The target is phosphoribosyl-ATP pyrophosphatase from the Terrabacteria group, with the sequence: MKLAWLYELIRERQRSPQRGSYTSHLFQAGLPHIARKVGEESTEVIVAALGESDQRLVEEAADLLYHLLVLLAARQITPAQVVQELERRHARSSIAGEEGEQQQAVSPKSDSREDGSS

The starting binder, a nanobody numbered sequentially along its chain, is: QVQLQESGGGLVQPGGSLRLSCAASGFTSDIKKMNWVRQAPGEGREWVSSISWRVGTPYYADSVKGRFTIARDNVKNTLYLLMDSLKSDDTAVYYCARQSRGANWDEDEYDSWGQGTQVTVSS

This is the structural model for those sequences.
Amino acid sequence: MKLAWLYELIRERQRSPQRGSYTSHLFQAGLPHIARKVGEESTEVIVAALGESDQRLVEEAADLLYHLLVLLAARQITPAQVVQELERRHARSSIAGEEGEQQQAVSPKSDSREDGSS
Amino acid sequence: QVQLQESGGGLVQPGGSLRLSCAASGFTSDIKKMNWVRQAPGEGREWVSSISWRVGTPYYADSVKGRFTIARDNVKNTLYLLMDSLKSDDTAVYYCARQSRGANWDEDEYDSWGQGTQVTVSS
């Protein structure tokens, strides 16, 4: 999932407010308002996941991700810092699993060709 | 294109009540949320309340919780705001605003606005 373009757009609006931009309005309204929007969109994701279409869930997830990135920008935290934390947790898990793992690490390849008939 | 028309504003004393309506016409199948946003003289826009159009989940600003109730009628495509216990701080032009699915956040989140209805709370 590539979100760097969206974060950079958000940062640009933070540095250079633009009239009519929702992103600029969020920063003007401030961190408490931004945090409230994250809570609202989290609720919408839950509702969509439990009783609405896949498309609605995609839409609400996009809104949640967007508002989360705005919240991070308001606190001067980059998505890379979040990814680094996730990678740190994964590396610890891999190291722990590697210490307890027997030697089995096979990548079976299985490739069946679909026929070549015409 | 959707068209939005508010009504129900007016002059009321503190403690009074009003019911605002917003009729939506035109292309209404793409509505994600409907919103009430207000603007007092010399102030920026202030979000008041939202409702998820299909499911009906309401959201409120802290300043209006317990006093205002948002509702919608999916059949008539009409949005309502029931305002009770009005205070002078509630004086503003009230707009309904549509948020469609898939909006571009580098643009205004609200892709349609009504003309506004004046609410004045004064003794």

All structures and binding outcomes described here are computational predictions, not measurements.

The first variant changes R to E at position 54 in CDR2, and R to I at position 101 and W to V at position 105 in CDR3. It is predicted to bind worse than the starting design, which remains the reference (the best design so far, on which each variant is built). Two positive charges and a large ring are removed, but neither design has a reliable pose from which to explain the loss.

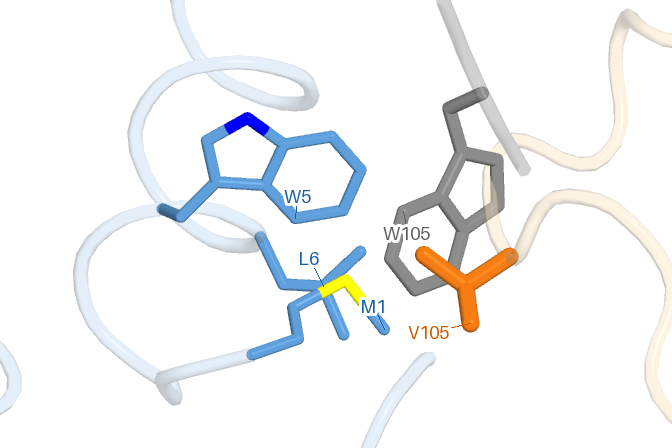
W to V at position 105 near target M1, W5 and L6, with the old binder overlaid on the new pose (old side chain gray, new one orange, target residues blue). Here and below, any dashes link polar atoms that lie close in one sampled model; the text follows the consensus of the predictions, so the two can differ.

Combining W to Y at position 105, D to S at position 106 and E to Y at position 107 leaves predicted binding about the same. CDR3 loses two acidic side chains, and the binder's placement on the target stays uncertain.

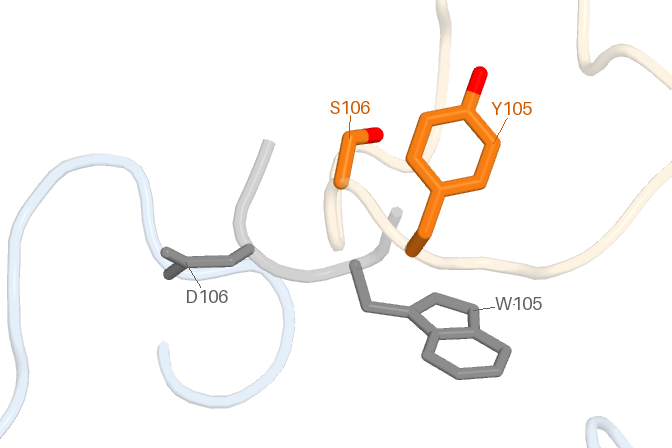
W to Y at position 105 and D to S at position 106, with the old binder overlaid on the new pose and no target residue near enough to draw.

D to R at position 106 is predicted to destabilize the complex. The mutation reverses a charge in CDR3, but there are no dependable contacts to account for the result.

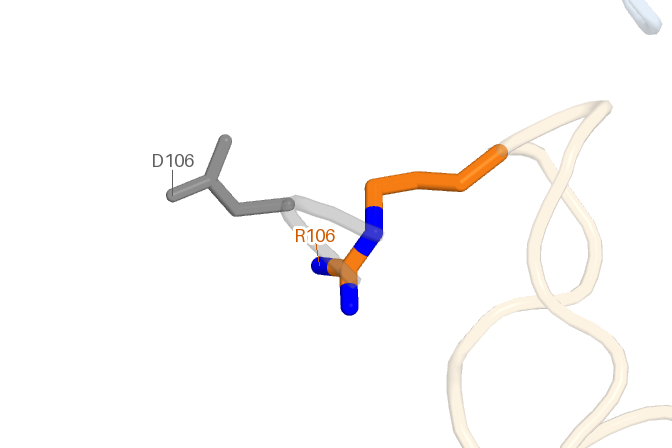
D to R at position 106, with the old binder overlaid on the new pose and no target residue close enough to show.

W to L at position 105 makes little difference to predicted binding. A smaller, aliphatic side chain at this CDR3 site defines the pose no better than the indole does, and the reference is unchanged.

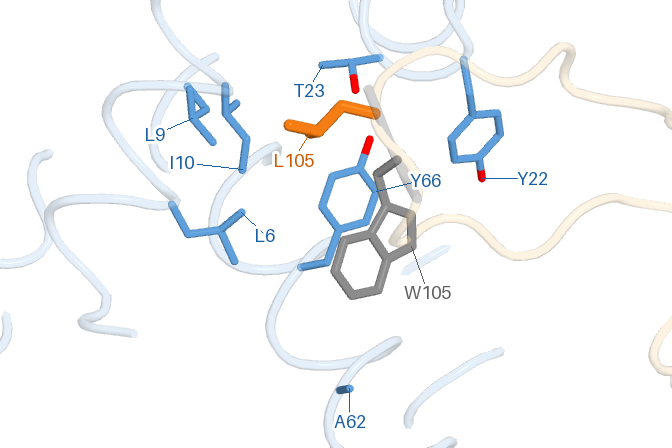
W to L at position 105, with target L6, L9, I10, Y22 and Y66.

In CDR2, S to K at position 52 gives a variant that is predicted to bind worse. Lysine adds both length and charge, and without a settled pose their effects cannot be separated.

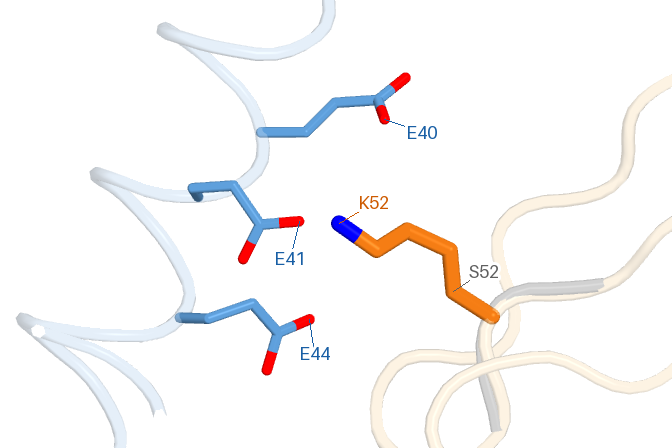
S to K at position 52 near target E40, E41 and E44, with the old binder overlaid on the new pose.

K to R at position 33, S to R at position 52 and D to T at position 108 are together predicted to destabilize the complex. These mutations, one in each CDR, leave the binder more positive overall, but the modelled placement is too uncertain to identify a cause.

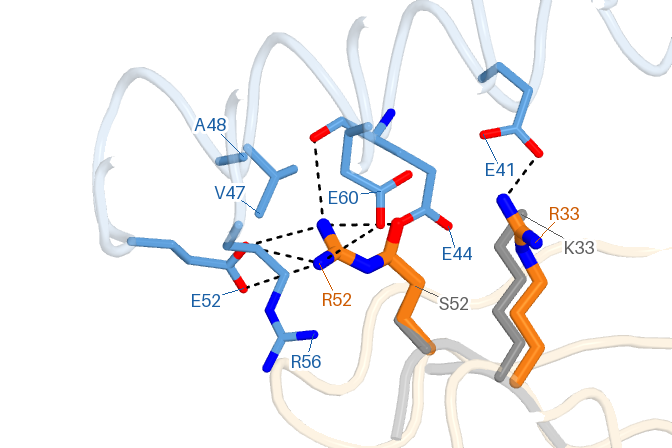
S to R at position 52 and K to R at position 33, with target E41, E44, E52, R56 and E60.

With E to Y at position 107 alone, the nanobody is predicted to bind about as well as the reference. Exchanging this CDR3 acid for an aromatic ring leaves the pose unresolved, and the mutation is not kept.

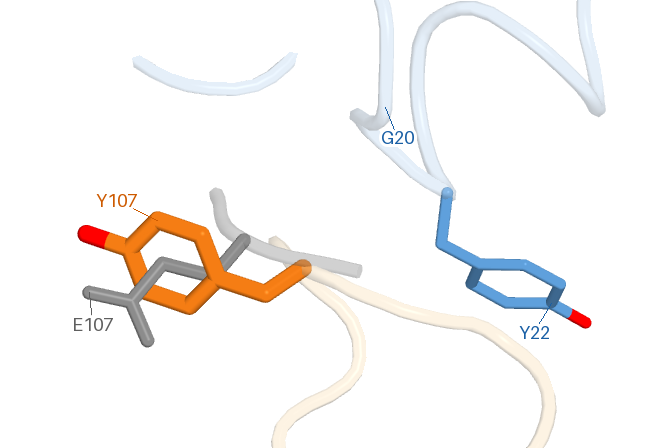
E to Y at position 107, with target G20 and Y22.

P to T at position 58, W to Y at position 105 and E to S at position 107 have no appreciable joint effect on predicted stability. These CDR2 and CDR3 mutations yield no trustworthy contacts, and the starting design is still the reference.

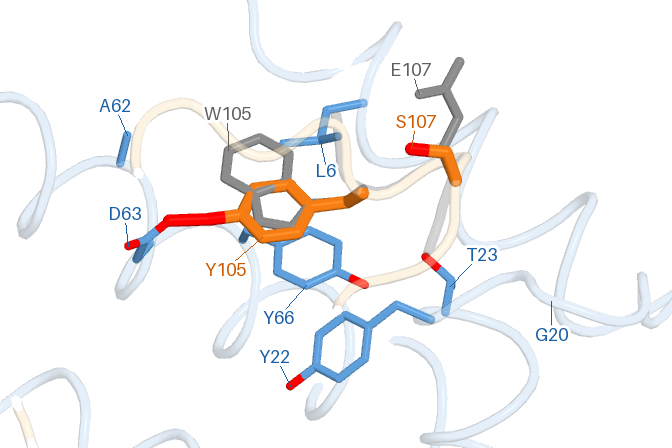
W to Y at position 105 and E to S at position 107, with target G20, Y22, T23, D63 and Y66.

The variant carrying only W to Y at position 105 is predicted to bind better, and it becomes the reference. A defined pose now emerges. The binder's Y105 lies against target Y22 and Y66, its backbone hydrogen bonds with target Y22 and T23, and it forms a further hydrogen bond to target D63. Tyrosine plausibly suits this site because it offers a ring to the aromatic neighbours and a hydroxyl to the acid.

The two earlier variants containing Y105 show no such gain. Both also replace binder E107, which here makes a main-chain hydrogen bond with target Y22. That replacement may cancel the benefit, although each variant has a third mutation too.

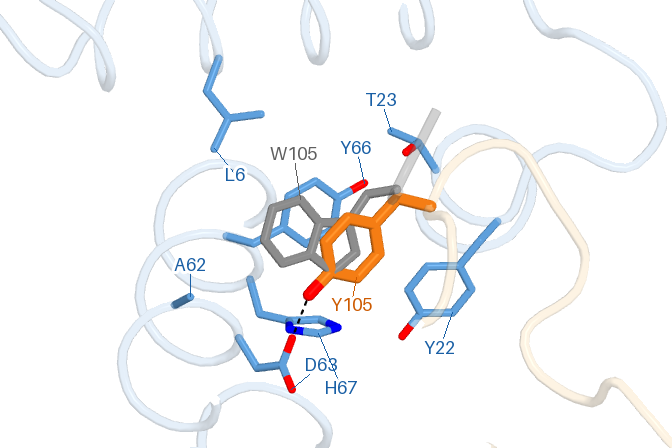
W to Y at position 105, with target Y22, T23, D63, Y66 and H67.

Y to G at position 105, E to R at position 107 and E to T at position 109 are predicted to destabilize the complex relative to the new reference. The pose becomes uncertain again. Glycine removes the ring and hydroxyl of Y105, and threonine cannot reproduce the salt bridge between binder E109 and target K37. Either loss could contribute, as could the charge reversal at position 107.

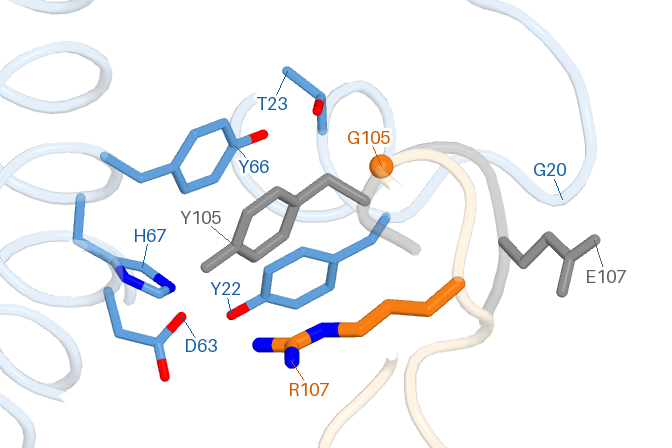
Y to G at position 105 and E to R at position 107 near target Y22, T23, D63 and Y66, with the variant overlaid on the earlier design's pose.

A variant with Y to S at position 105, D to S at position 106 and E to V at position 109 is predicted to bind far worse. It can no longer be placed reliably. Serine retains a hydroxyl at position 105 but lacks the reach and surface of tyrosine. The acids that pair binder D106 with target R13 and binder E109 with target K37 also disappear, so the loss cannot be assigned to one site.

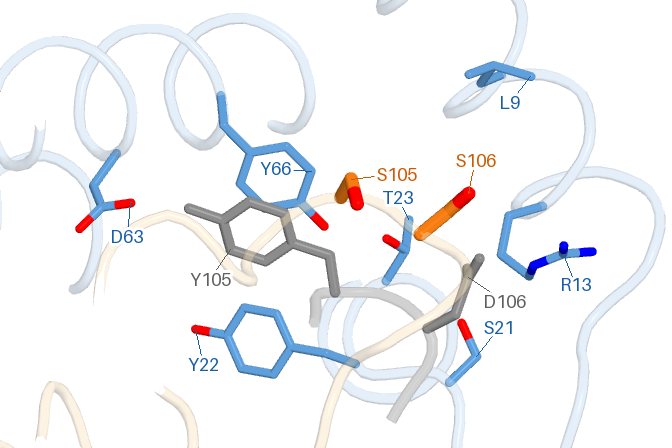
Y to S at position 105 and D to S at position 106, with target R13, Y22, T23, D63 and Y66.

K to S at position 33, P to T at position 58 and D to L at position 106 are predicted to stabilize the complex greatly, and all three enter the reference. In CDR3, D106 gives up its salt bridge to target R13. L106 instead nestles against target L9, I10, R13 and T23, while its backbone hydrogen bonds to target R13 and S21. Leucine appears well matched to the nonpolar surface formed by the target's aliphatic residues and the stem of its arginine.

In CDR1, K33 has salt bridges to target E40 and E41 and contacts E44, but also sits near the like charge of target K37, whereas S33 makes no persistent contact. In CDR2, T58 adds a backbone hydrogen bond to target R36 where proline has no steady partner. The pose also shifts: the binder's framework residue W47 moves from target R36 to H25 and H33, and binder S52 trades a hydrogen bond with target E44 for contact with E40. The gain belongs to the combination, since none of the three mutations is tested alone.

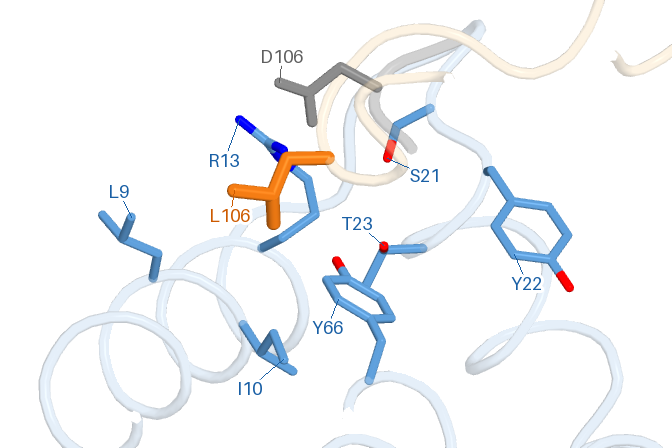
D to L at position 106, with target L9, I10, R13, S21 and T23.

With T to N at position 57, Y to F at position 105 and L to E at position 106, the nanobody is predicted to bind far worse. F105 preserves the ring contacts but loses the hydrogen bond to target D63 and one backbone bond to target T23. E106 forms a salt bridge with target R13 at the expense of leucine's nonpolar contacts. In CDR2, N57 only grazes target T43, whereas T57 rests on target R36 and E40. Ring packing and a restored charge pair seem insufficient to offset these losses.

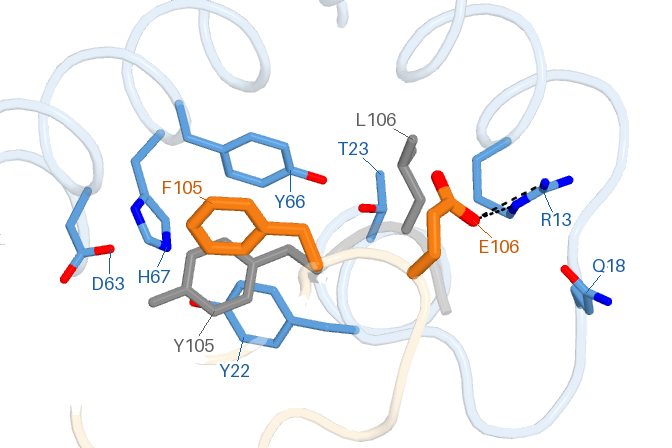
Y to F at position 105 and L to E at position 106, with target R13, Y22, T23, D63 and Y66.

E to N at position 109 is predicted to destabilize the complex. In the reference, this CDR3 glutamate lies along target Y22 and H25, hydrogen bonds to that histidine and pairs its backbone with target G20. Asparagine keeps only the Y22 contact, which suggests that the length or charge of glutamate helps hold this part of the loop in place.

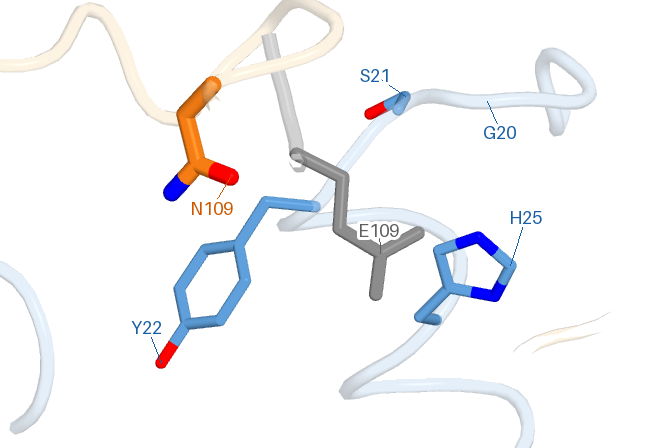
E to N at position 109, with target G20, S21, Y22 and H25.

T to E at position 58, Q to V at position 99 and E to K at position 109 produce a variant predicted to bind much worse. E58 loses the backbone hydrogen bond to target R36, V99 in CDR3 loses glutamine's contact with target Y22, and K109 no longer engages target G20 or H25. New salt bridges from binder D30 to target R56 and from binder R101 to target E52 do not compensate. The result fits a preference for glutamate at position 109, though the other mutations may add to the loss.

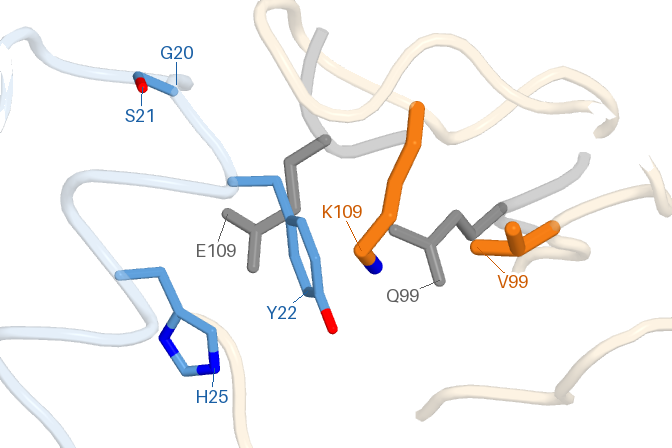
E to K at position 109 and Q to V at position 99, with target G20, S21, Y22 and H25.

R to W at position 54 is predicted to destabilize the complex severely. This CDR2 arginine forms salt bridges with target E44 and E52 and leans on target V47, despite the nearby positive charge of target R56. Tryptophan finds no lasting contact, and binder V55 and T57 lose their contacts with target T43 and R36, respectively. This largely acidic patch appears to favor a flexible cation over a bulky neutral ring.

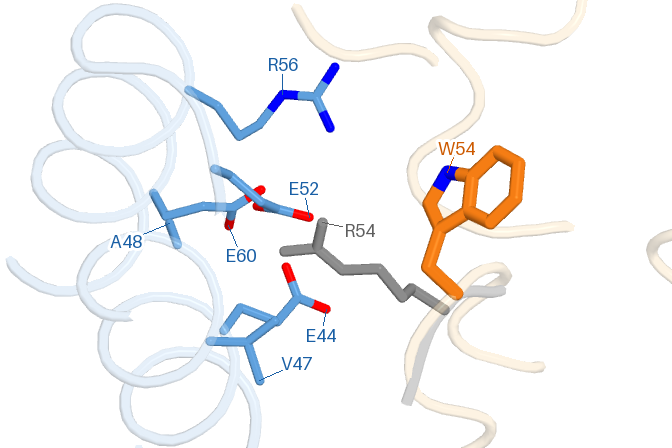
R to W at position 54, with target E44, V47, E52 and R56.

After L to F at position 106, the nanobody is predicted to bind far worse. Leucine fits against target L9, I10, R13 and T23, but phenylalanine leaves the binder without a well-defined pose. Hydrophobicity alone therefore seems inadequate. The ring may be too large or rigid, although no modelled contacts confirm this.

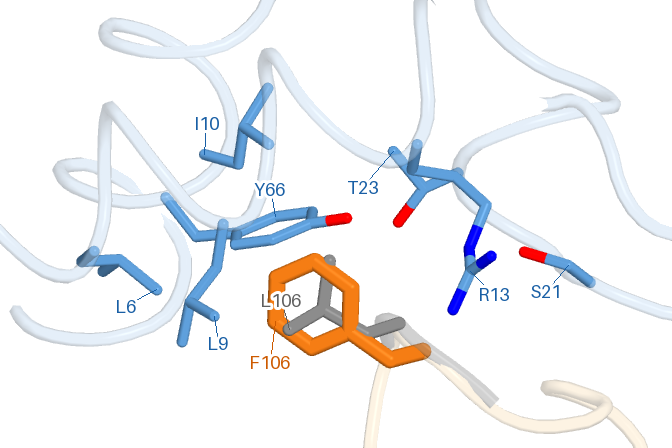
L to F at position 106, with target L9, I10, R13, T23 and Y66.

S to P at position 52 is predicted to destabilize the complex strongly. Both residues touch target E40, so the contacts do not explain the difference. Proline removes a hydroxyl and a backbone NH and restricts the main chain, which may disturb CDR2.

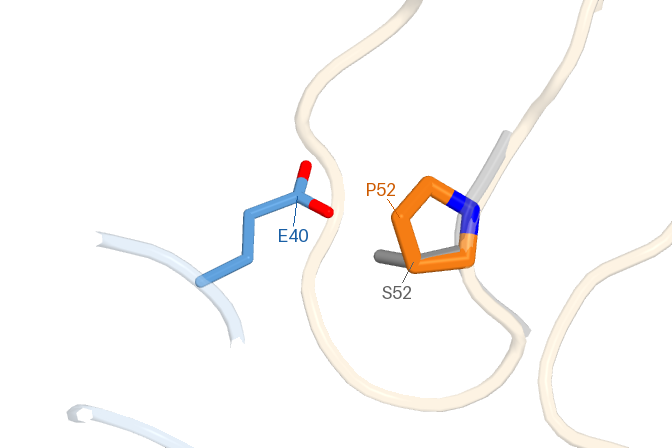
S to P at position 52, with target E40.

The best design overall carries K to S at position 33, P to T at position 58, W to Y at position 105 and D to L at position 106. It is predicted to bind far better than the starting nanobody, with a confidently modelled interface. Its sequence is: QVQLQESGGGLVQPGGSLRLSCAASGFTSDIKSMNWVRQAPGEGREWVSSISWRVGTTYYADSVKGRFTIARDNVKNTLYLLMDSLKSDDTAVYYCARQSRGANYLEDEYDSWGQGTQVTVSS

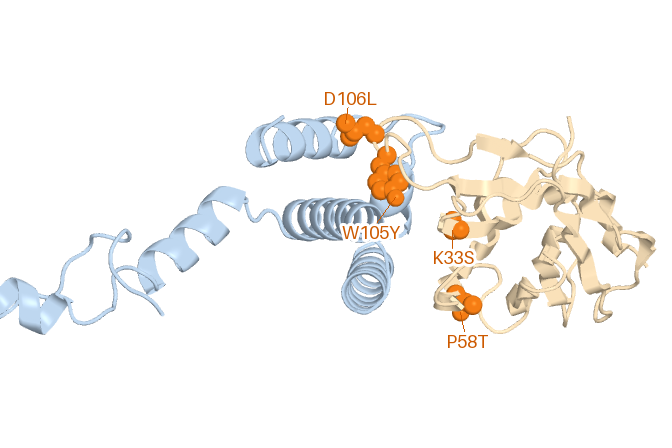
The whole final complex, with the target pale blue, the binder pale orange and the side chains that differ from the start as orange spheres.

For this target, the predictions favor a binder anchored through CDR3. Tyrosine at position 105, the only mutation that improves predicted binding on its own, places a ring among target Y22, Y66 and H67 and hydrogen bonds to target D63. Position 106 favors leucine against target L9, I10 and R13, and position 109 favors glutamate beside target Y22 and H25. Salt bridges from binder E107 to target R13, R101 to target E59, and K32 to target E41, E60 and D63 accompany this anchor, though their separate contributions are untested in this pose.

In CDR2, the predictions favor arginine at position 54 facing target E44 and E52, and a small serine at position 52. Binder V55, T57 and Y59 cover the target helix from H33 to E44, while S33 in CDR1 and T58 are supported only in combination with L106. Single mutations argue against phenylalanine at position 106, asparagine at 109, tryptophan at 54 and proline at 52, and, in the starting design, against lysine at 52 and arginine at 106. Combined mutations suggest, less firmly, that a binder should also avoid losing the ring or hydroxyl at position 105, or trading the nonpolar fit at position 106 for a salt bridge.